# Minibinder substitutions against a bacterial pyrophosphokinase

A loop phenylalanine marked this site on bacterial 2-amino-4-hydroxy-6-hydroxymethyldihydropteridine pyrophosphokinase, beside a helix face rich in alanine, glycine and leucine. A helical 90-residue minibinder was modelled against it. Nothing was measured in a lab: every structure and every outcome came from computation.

Target sequence: MRKSVAAISLGSNLGDRAALLRKALASLALLPGTRVVVRSAFLETDAVGPPQPRFLNGAAILETTLSPEALLGALLGIESALGRMRSVEKGPRVIDLDLLTYGQNRSHTVFLSLPHPQLHRREFVLEPLSMIAPKLMVPGRGRVSDLLAKIRG

Starting binder, the first lead: MKKEFLEKLEKLKEIAEEDFEELKEAYKDKPEVQEKIEKHKEELLKAYDKMKKTLEEMKEEELEIFGNLFINGFRIIQKKFLKILKEEIK

Computed backbone of the complex, before any changes:
């Protein structure tokens, strides 16, 4: 059975953020041909952009037999399910799941960008990812730990 | 049950193909844009084929639990894909 390694970013800034991140991780672990190898602690970070509540962010490493396209679909399906289940009255998105890397795949299509085009610029992604996979090579960008050091100056 | 999810995926493909035909018509006098639209169509169709293979390989128990999750996720991606393409070809 062919398995690939994928890195995932998780974030939430509405409701019970830790509970939502734990539910997202549980959903990931139940996906066909998929297991969560390791996940980071959750870190609190300031939101980027307009004023809004602070985020909890984390990272996870998966092993999966899903194609990158199917995995991306699953991530968005989980986001939708958790957002829809959370509240009818409170408004929108409560969870963000991003596909960061999938093996050493490089893709620059509108459908799927691998590695994630912004991961090398986002401390809220790199910090939790570095806690669990500091030596992970991001195709075309370098090691996670080096990328984190670079943005910290 | 598998046939049901494959039919749902086929309907999404049909919607996408209709959207691409509308874009091609809107830009019929711009060959460079036509080529970009066709390239992006090919990218989406390859993703569609991989999702189709994923559903075909699932066991019935897995489809019962996850079938709608994958279909809904792909619908979201497809809408986002078209929106981004429209912005790029303006």
């Amino acid at each position: 059975m062919r398995k690939s390694v994928a890195a995932i970013s998780l974030g939430s800034n509405l409701g019970d953020r830790a509970a939502l991140l734990r539910k997202a991780l549980a959903s990931l672990a139940l996906l066909p041909g998929t297991r969560v190898v390791v996940r980071s602690a959750f870190l609190e970070t300031d939101a980027v952009g307009p004023p809004q509540p602070r985020f909890l962010n984390g990272a996870a490493i998966l092993e999966t037999t899903l194609s990158p396209e199917a995995l991306l679909g699953a991530l968005l399906g989980i986001e939708s399910a958790l957002g829809r289940m959370r509240s009818v009255e409170k408004g929108p998105r409560v969870i963000d799941l991003d596909l960061l890397t999938y093996g050493q795949n490089r893709s620059h299509t509108v459908f799927l960008s691998l590695p994630h085009p912004q991961l090398h610029r986002r401390e809220f992604v790199l910090e939790p990812l570095s806690m669990i996979a500091p030596k992970l090579m991001v195709p075309g960008r370098g090691r996670v730990s080096d990328l984190l050091a670079k943005i910290r100056g | 049950m598998k046939k049901e999810f494959l039919e749902k995926l086929e309907k999404l493909k049909e919607i996408a193909e209709e959207d691409f035909e509308e874009l091609k018509e809107a830009y019929k006098d711009k060959p460079e844009v036509q080529e970009k639209i066709e390239k992006h169509k090919e990218e989406l169709l390859k993703a569609y084929d991989k999702m189709k293979k994923t559903l075909e390989e699932m066991k019935e128990e897995e489809l019962e639990i996850f079938g709608n999750l994958f279909i809904n996720g792909f619908r979201i991606i497809q809408k986002k894909f078209l929106k981004i393409l429209k912005e790029e070809i303006k």

Design 1. E88S, checked in silico, looked like a wash. Binder Glu88, on helix 3, had only grazed target Val110, and serine made no lasting contact, so there was probably little to lose. The starting binder remained the current lead.

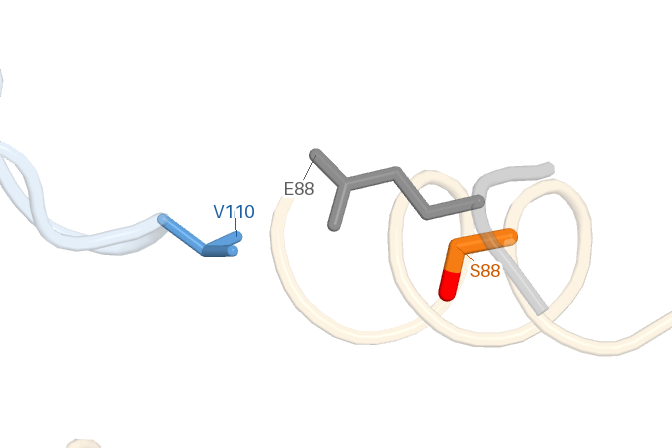
E88S near target Val110, with the old side chain gray, the new one orange and target residues blue. In every panel, a dashed line is a polar contact in that particular model; the text follows the consensus of the predictions, so the two can differ.

Design 2. With L69E+F74E in the binder, predicted binding fell sharply. Binder Leu69 had rested on target Ala74 and Gly77, and binder Phe74 on target Phe111. The variant could not be placed reliably and was dropped. Burying carboxylates against nonpolar surface was a likely cause, though neither substitution was tested alone.

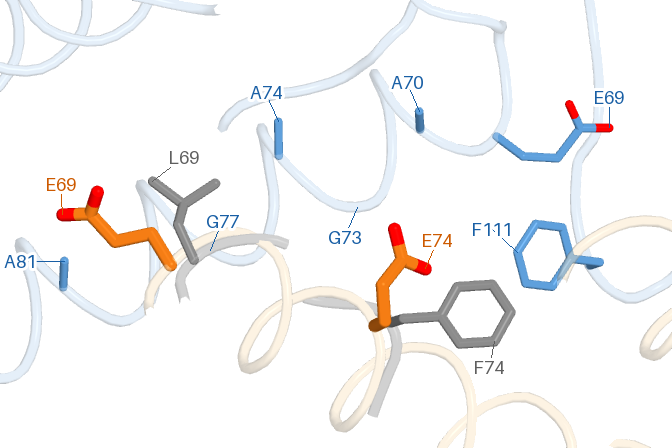
L69E+F74E with target Ala74, Gly77, Phe111 and nearby residues.

Design 3. A47F+T54Y+G73T was expected to weaken the complex greatly. Binder Ala47 had met target Phe111, binder Thr54 had met target Ala70, and binder Gly73 had skimmed target Gly73, Leu76 and Gly77. No dependable arrangement emerged afterwards. Each substitution added bulk, which may have held the closely fitted surfaces apart.

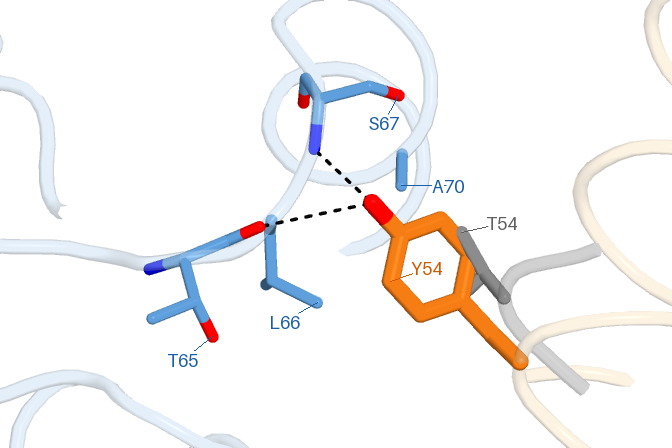
T54Y with target Thr65, Leu66, Ser67 and Ala70.

Design 4. The predicted affinity conferred by K50I+T54V+F70Y trailed that of the current lead by far. Binder Lys50 had formed a salt bridge with target Glu69, binder Thr54 had touched target Ala70, and binder Phe70 had nestled among target Pro32, Leu66, Ala70 and Ala74. A buried tyrosine hydroxyl could have been costly, but with the new geometry uncertain, no single substitution could be blamed.

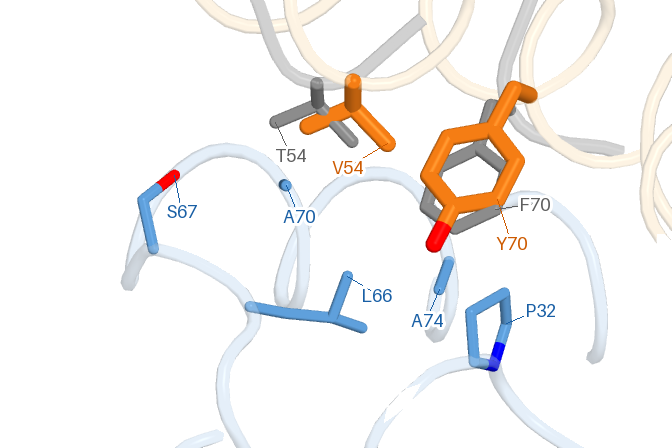
F70Y+T54V with target Pro32, Leu66, Ser67, Ala70 and Ala74.

Design 5. E43Q+F66Y looked about neutral in silico. Binder Gln43 stayed on target Thr109 and added a hydrogen bond to the Val110 backbone. Binder Tyr66 still lay over target Leu30, Leu31 and Pro32, adding a hydrogen bond to the Leu30 backbone. Binder Phe74, meanwhile, lost target Phe111. The new bonds perhaps only replaced bonds to water, and the pair was not kept.

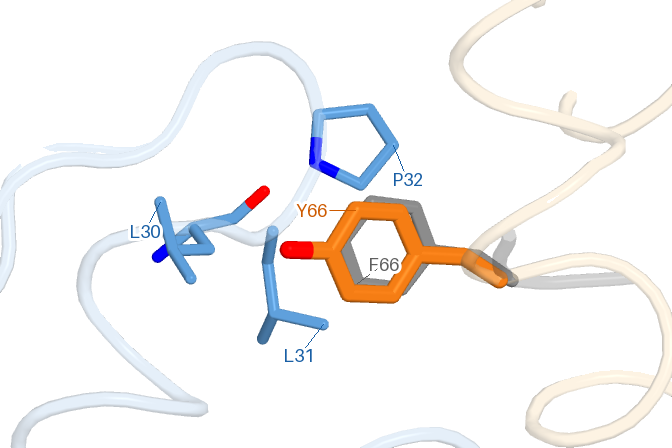
F66Y with target Leu30, Leu31 and Pro32.

Design 6. When L69A was made, modelled binding dropped steeply. The binder's leucine had covered target Ala74 and Gly77, whereas alanine reached only Gly77. Such small target residues offer little side chain of their own, so the binder probably had to supply the volume to close the gap.

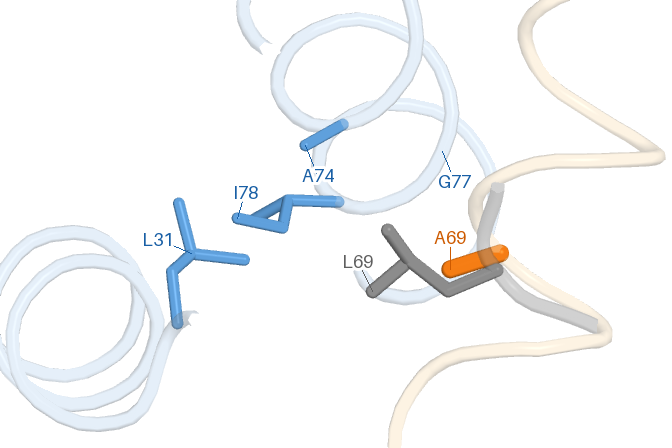
L69A with target Leu31, Ala74, Gly77 and Ile78.

Design 7. K46H+K50E was expected to strengthen the complex, and the design became the current lead. On binder helix 2, Lys46 had lacked a stable contact, while His46 brushed target Glu69. Binder Glu50 lay against target Ser67 and Glu69, replacing the lysine's salt bridge with neighbouring like charges, and binder Phe74 left target Phe111. These contacts did not readily explain the gain.

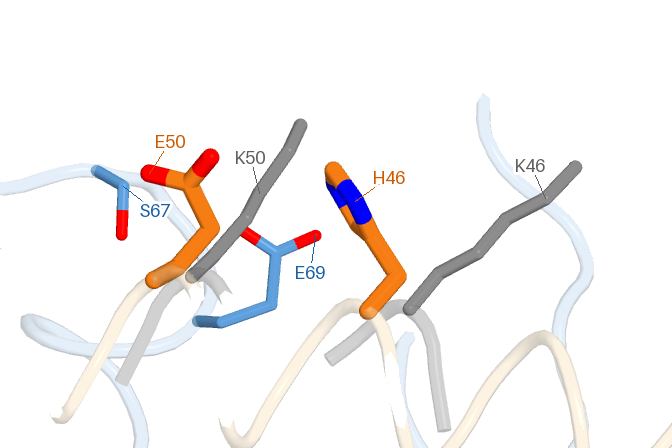
K46H+K50E with target Ser67 and Glu69.

Design 8. The computed affinity with E57R roughly equalled that of the current lead. Binder Glu57 had no regular partner, and arginine reached target Met1. Binder Phe74 regained target Phe111 while binder Ile76 lost target Leu76. Contact with a probably mobile chain end seemed worth little, and Glu57 stayed.

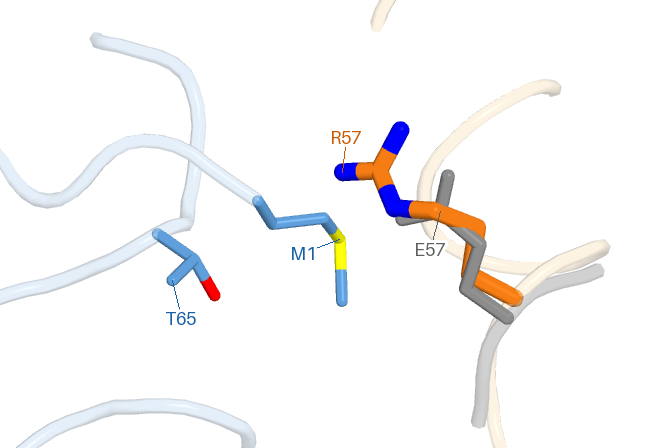
E57R with target Met1 and Thr65.

Design 9. Checked in silico, T54I+L69Y+E88W looked like a major downgrade. In the current lead, binder Thr54 touched target Ala70, binder Leu69 covered target Ala74, Gly77 and Ile78, and binder Glu88 just reached target Val110. The variant gave no trustworthy complex. Tyrosine may have been too large for the space against the target helix, although the other substitutions could have contributed.

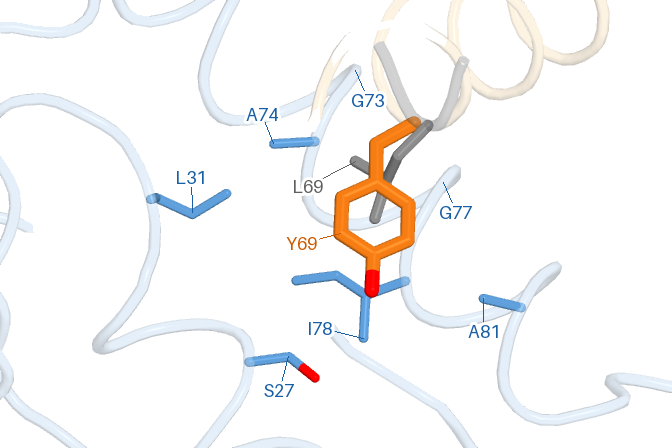
L69Y with target Leu31, Gly73, Ala74, Gly77, Ile78 and nearby residues.

Design 10. With F66L, predicted binding went up, and the substitution was carried forward. Phe66, on binder helix 3, had spanned target Leu30, Leu31 and Pro32, while leucine retained only Pro32. The lost contacts did not account for the improvement, though a smaller side chain may have let the helix settle more comfortably.

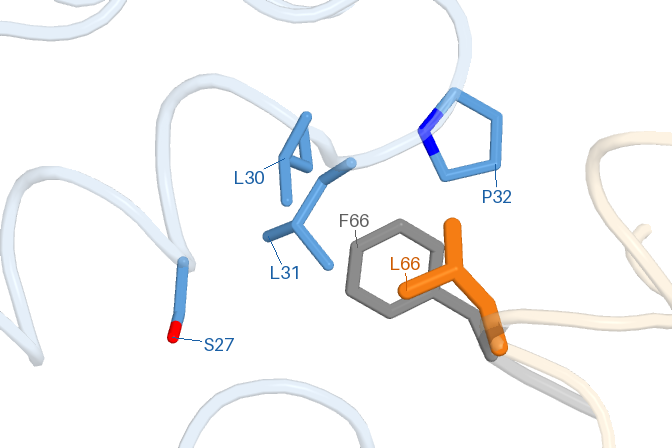
F66L with target Ser27, Leu30, Leu31 and Pro32.

Design 11. H40N+L69I+F81A was expected to tighten the complex, and all three entered the current lead. Binder Asn40 kept histidine's contact with target Val110, and binder Ile69 kept leucine's with target Ala74, Gly77 and Ile78. Binder Ala81 scarcely reached target Val110 and Phe111, where phenylalanine had packed. Elsewhere, binder Leu66 gained target Leu31 and binder Thr54 lost target Ala70. Relief of crowding was plausible, but the credit could not be divided.

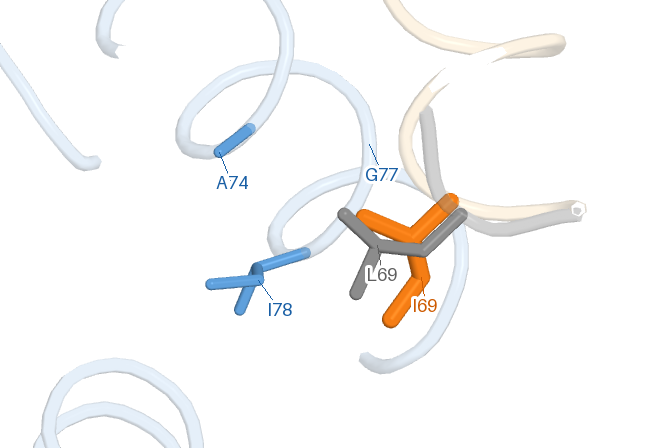
L69I with target Ala74, Gly77 and Ile78.

Design 12. The modelled affinity conferred by I76M about matched that of the current lead. Either binder side chain rested on target Leu76. Binder Met51 gained target Gly73, and binder Lys80 touched target Phe111 and hydrogen-bonded to its backbone, but binder Ile77 lost target Leu76. These shifts may have cancelled, and Ile76 was retained.

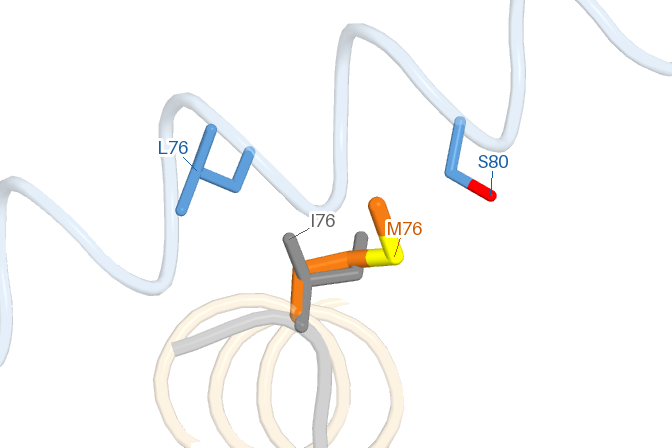
I76M with target Leu76 and Ser80.

Design 13. I69T+I84V came out about even in silico and was not adopted. Binder Thr69 preserved the contacts with target Ala74, Gly77 and Ile78, as binder Val84 did with target Val110. Binder Leu66 traded target Pro32 for Leu30, and binder Glu43 lost a hydrogen bond to the target Val110 backbone. Threonine branches like isoleucine and apparently filled space that alanine could not.

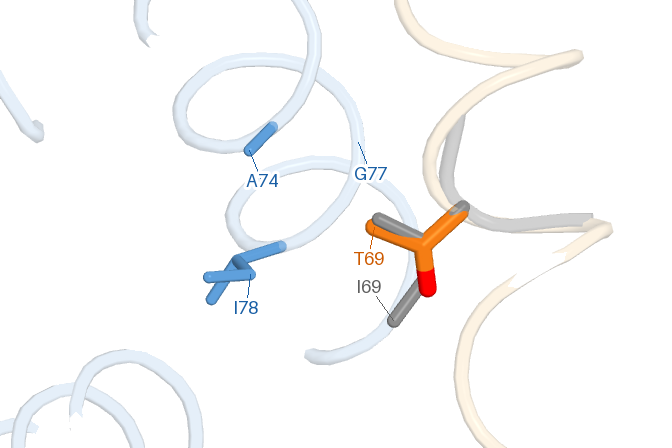
I69T with target Ala74, Gly77 and Ile78.

Design 14. When E50L was made, predicted binding stayed put, as did the current lead. Binder Glu50 had hydrogen-bonded to target Ser67. Leucine gave up that bond but still lay against target Ser67 and Glu69, suggesting that the bond was dispensable. Binder His46 lost target Glu69, while binder Thr54 and Ala81 picked up target Ala70 and Phe111, respectively.

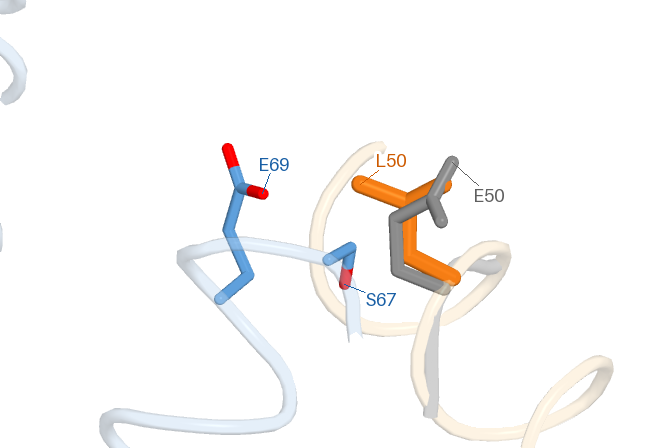
E50L with target Ser67 and Glu69.

Design 15. E50K+K80E was expected to leave the complex about as stable, and was set aside. Binder Lys50 touched target Ser67 and Glu69 without glutamate's hydrogen bond or a renewed salt bridge. Binder Glu80 lost lysine's faint contact with target Phe111. Charge at binder position 50 thus seemed unimportant here, hinting, without proof, that His46 had mattered in design 7.

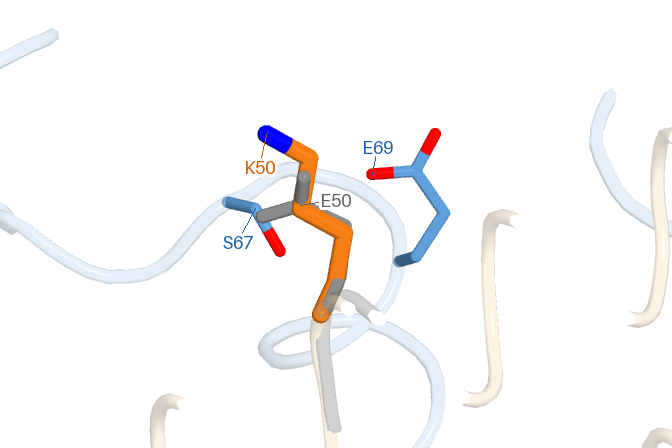
E50K with target Ser67 and Glu69.

Design 16. The predicted affinity with A47H fell short of the current lead's. Binder Ala47 had fitted against target Glu69 and Phe111. Histidine kept target Glu69 and hydrogen-bonded to its backbone, but lost Phe111. Binder Leu44, His46 and Met51 also gained contacts, so the added interactions apparently failed to repay the cost of fitting a polar ring into a small space.

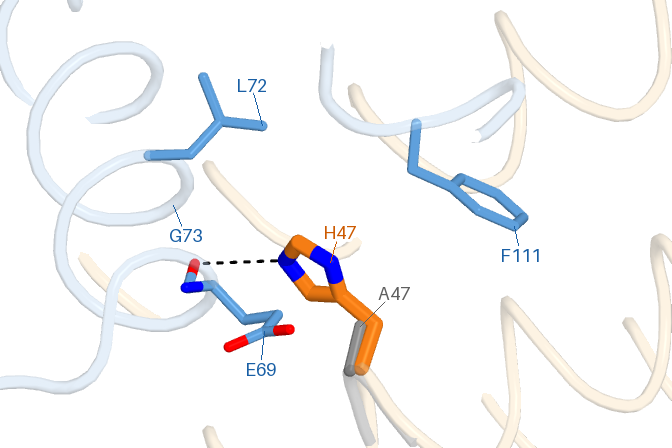
A47H with target Glu69, Leu72, Gly73 and Phe111.

Design 11 was the best overall. It carried H40N+K46H+K50E+F66L+L69I+F81A, had a confidently modelled interface and was predicted to bind far better than the start.

Final sequence: MKKEFLEKLEKLKEIAEEDFEELKEAYKDKPEVQEKIEKNKEELLHAYDEMKKTLEEMKEEELEILGNIFINGFRIIQKKALKILKEEIK

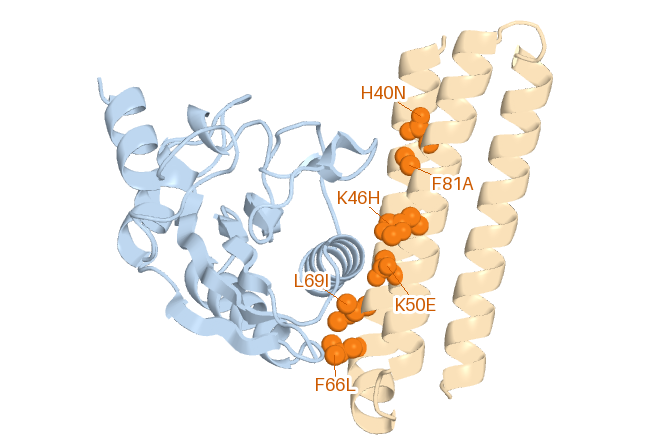
The whole final complex, with the target pale blue, the binder pale orange and side chains that differ from the start as orange spheres.

For this target, the predictions favored a largely nonpolar face on binder helix 3. Binder position 69 suited a medium, branched side chain over target Ala74, Gly77 and Ile78: leucine, isoleucine and threonine all served. Leucine was preferred to phenylalanine at binder position 66, beside target Leu31 and Pro32. Binder Phe70 lay among target Leu31, Pro32, Leu66 and Ala74, and binder Ile77 among target Leu72, Leu76 and Phe111, though neither was varied alone. Binder positions 76 and 84 accepted similar hydrophobic replacements, and position 81 needed no aromatic ring.

On binder helix 2, the predictions favored a small residue at 47 against target Phe111, with His46 and a tolerant position 50 beside target Glu69. They argued against alanine at binder position 69 and histidine at 47. Less certainly, since the substitutions came in groups, they disfavored acids at binder positions 69 and 74, added bulk at 47, 54 and 73, and tyrosine at 69 or 70. Extra hydrogen bonds were no guarantee of better predicted binding.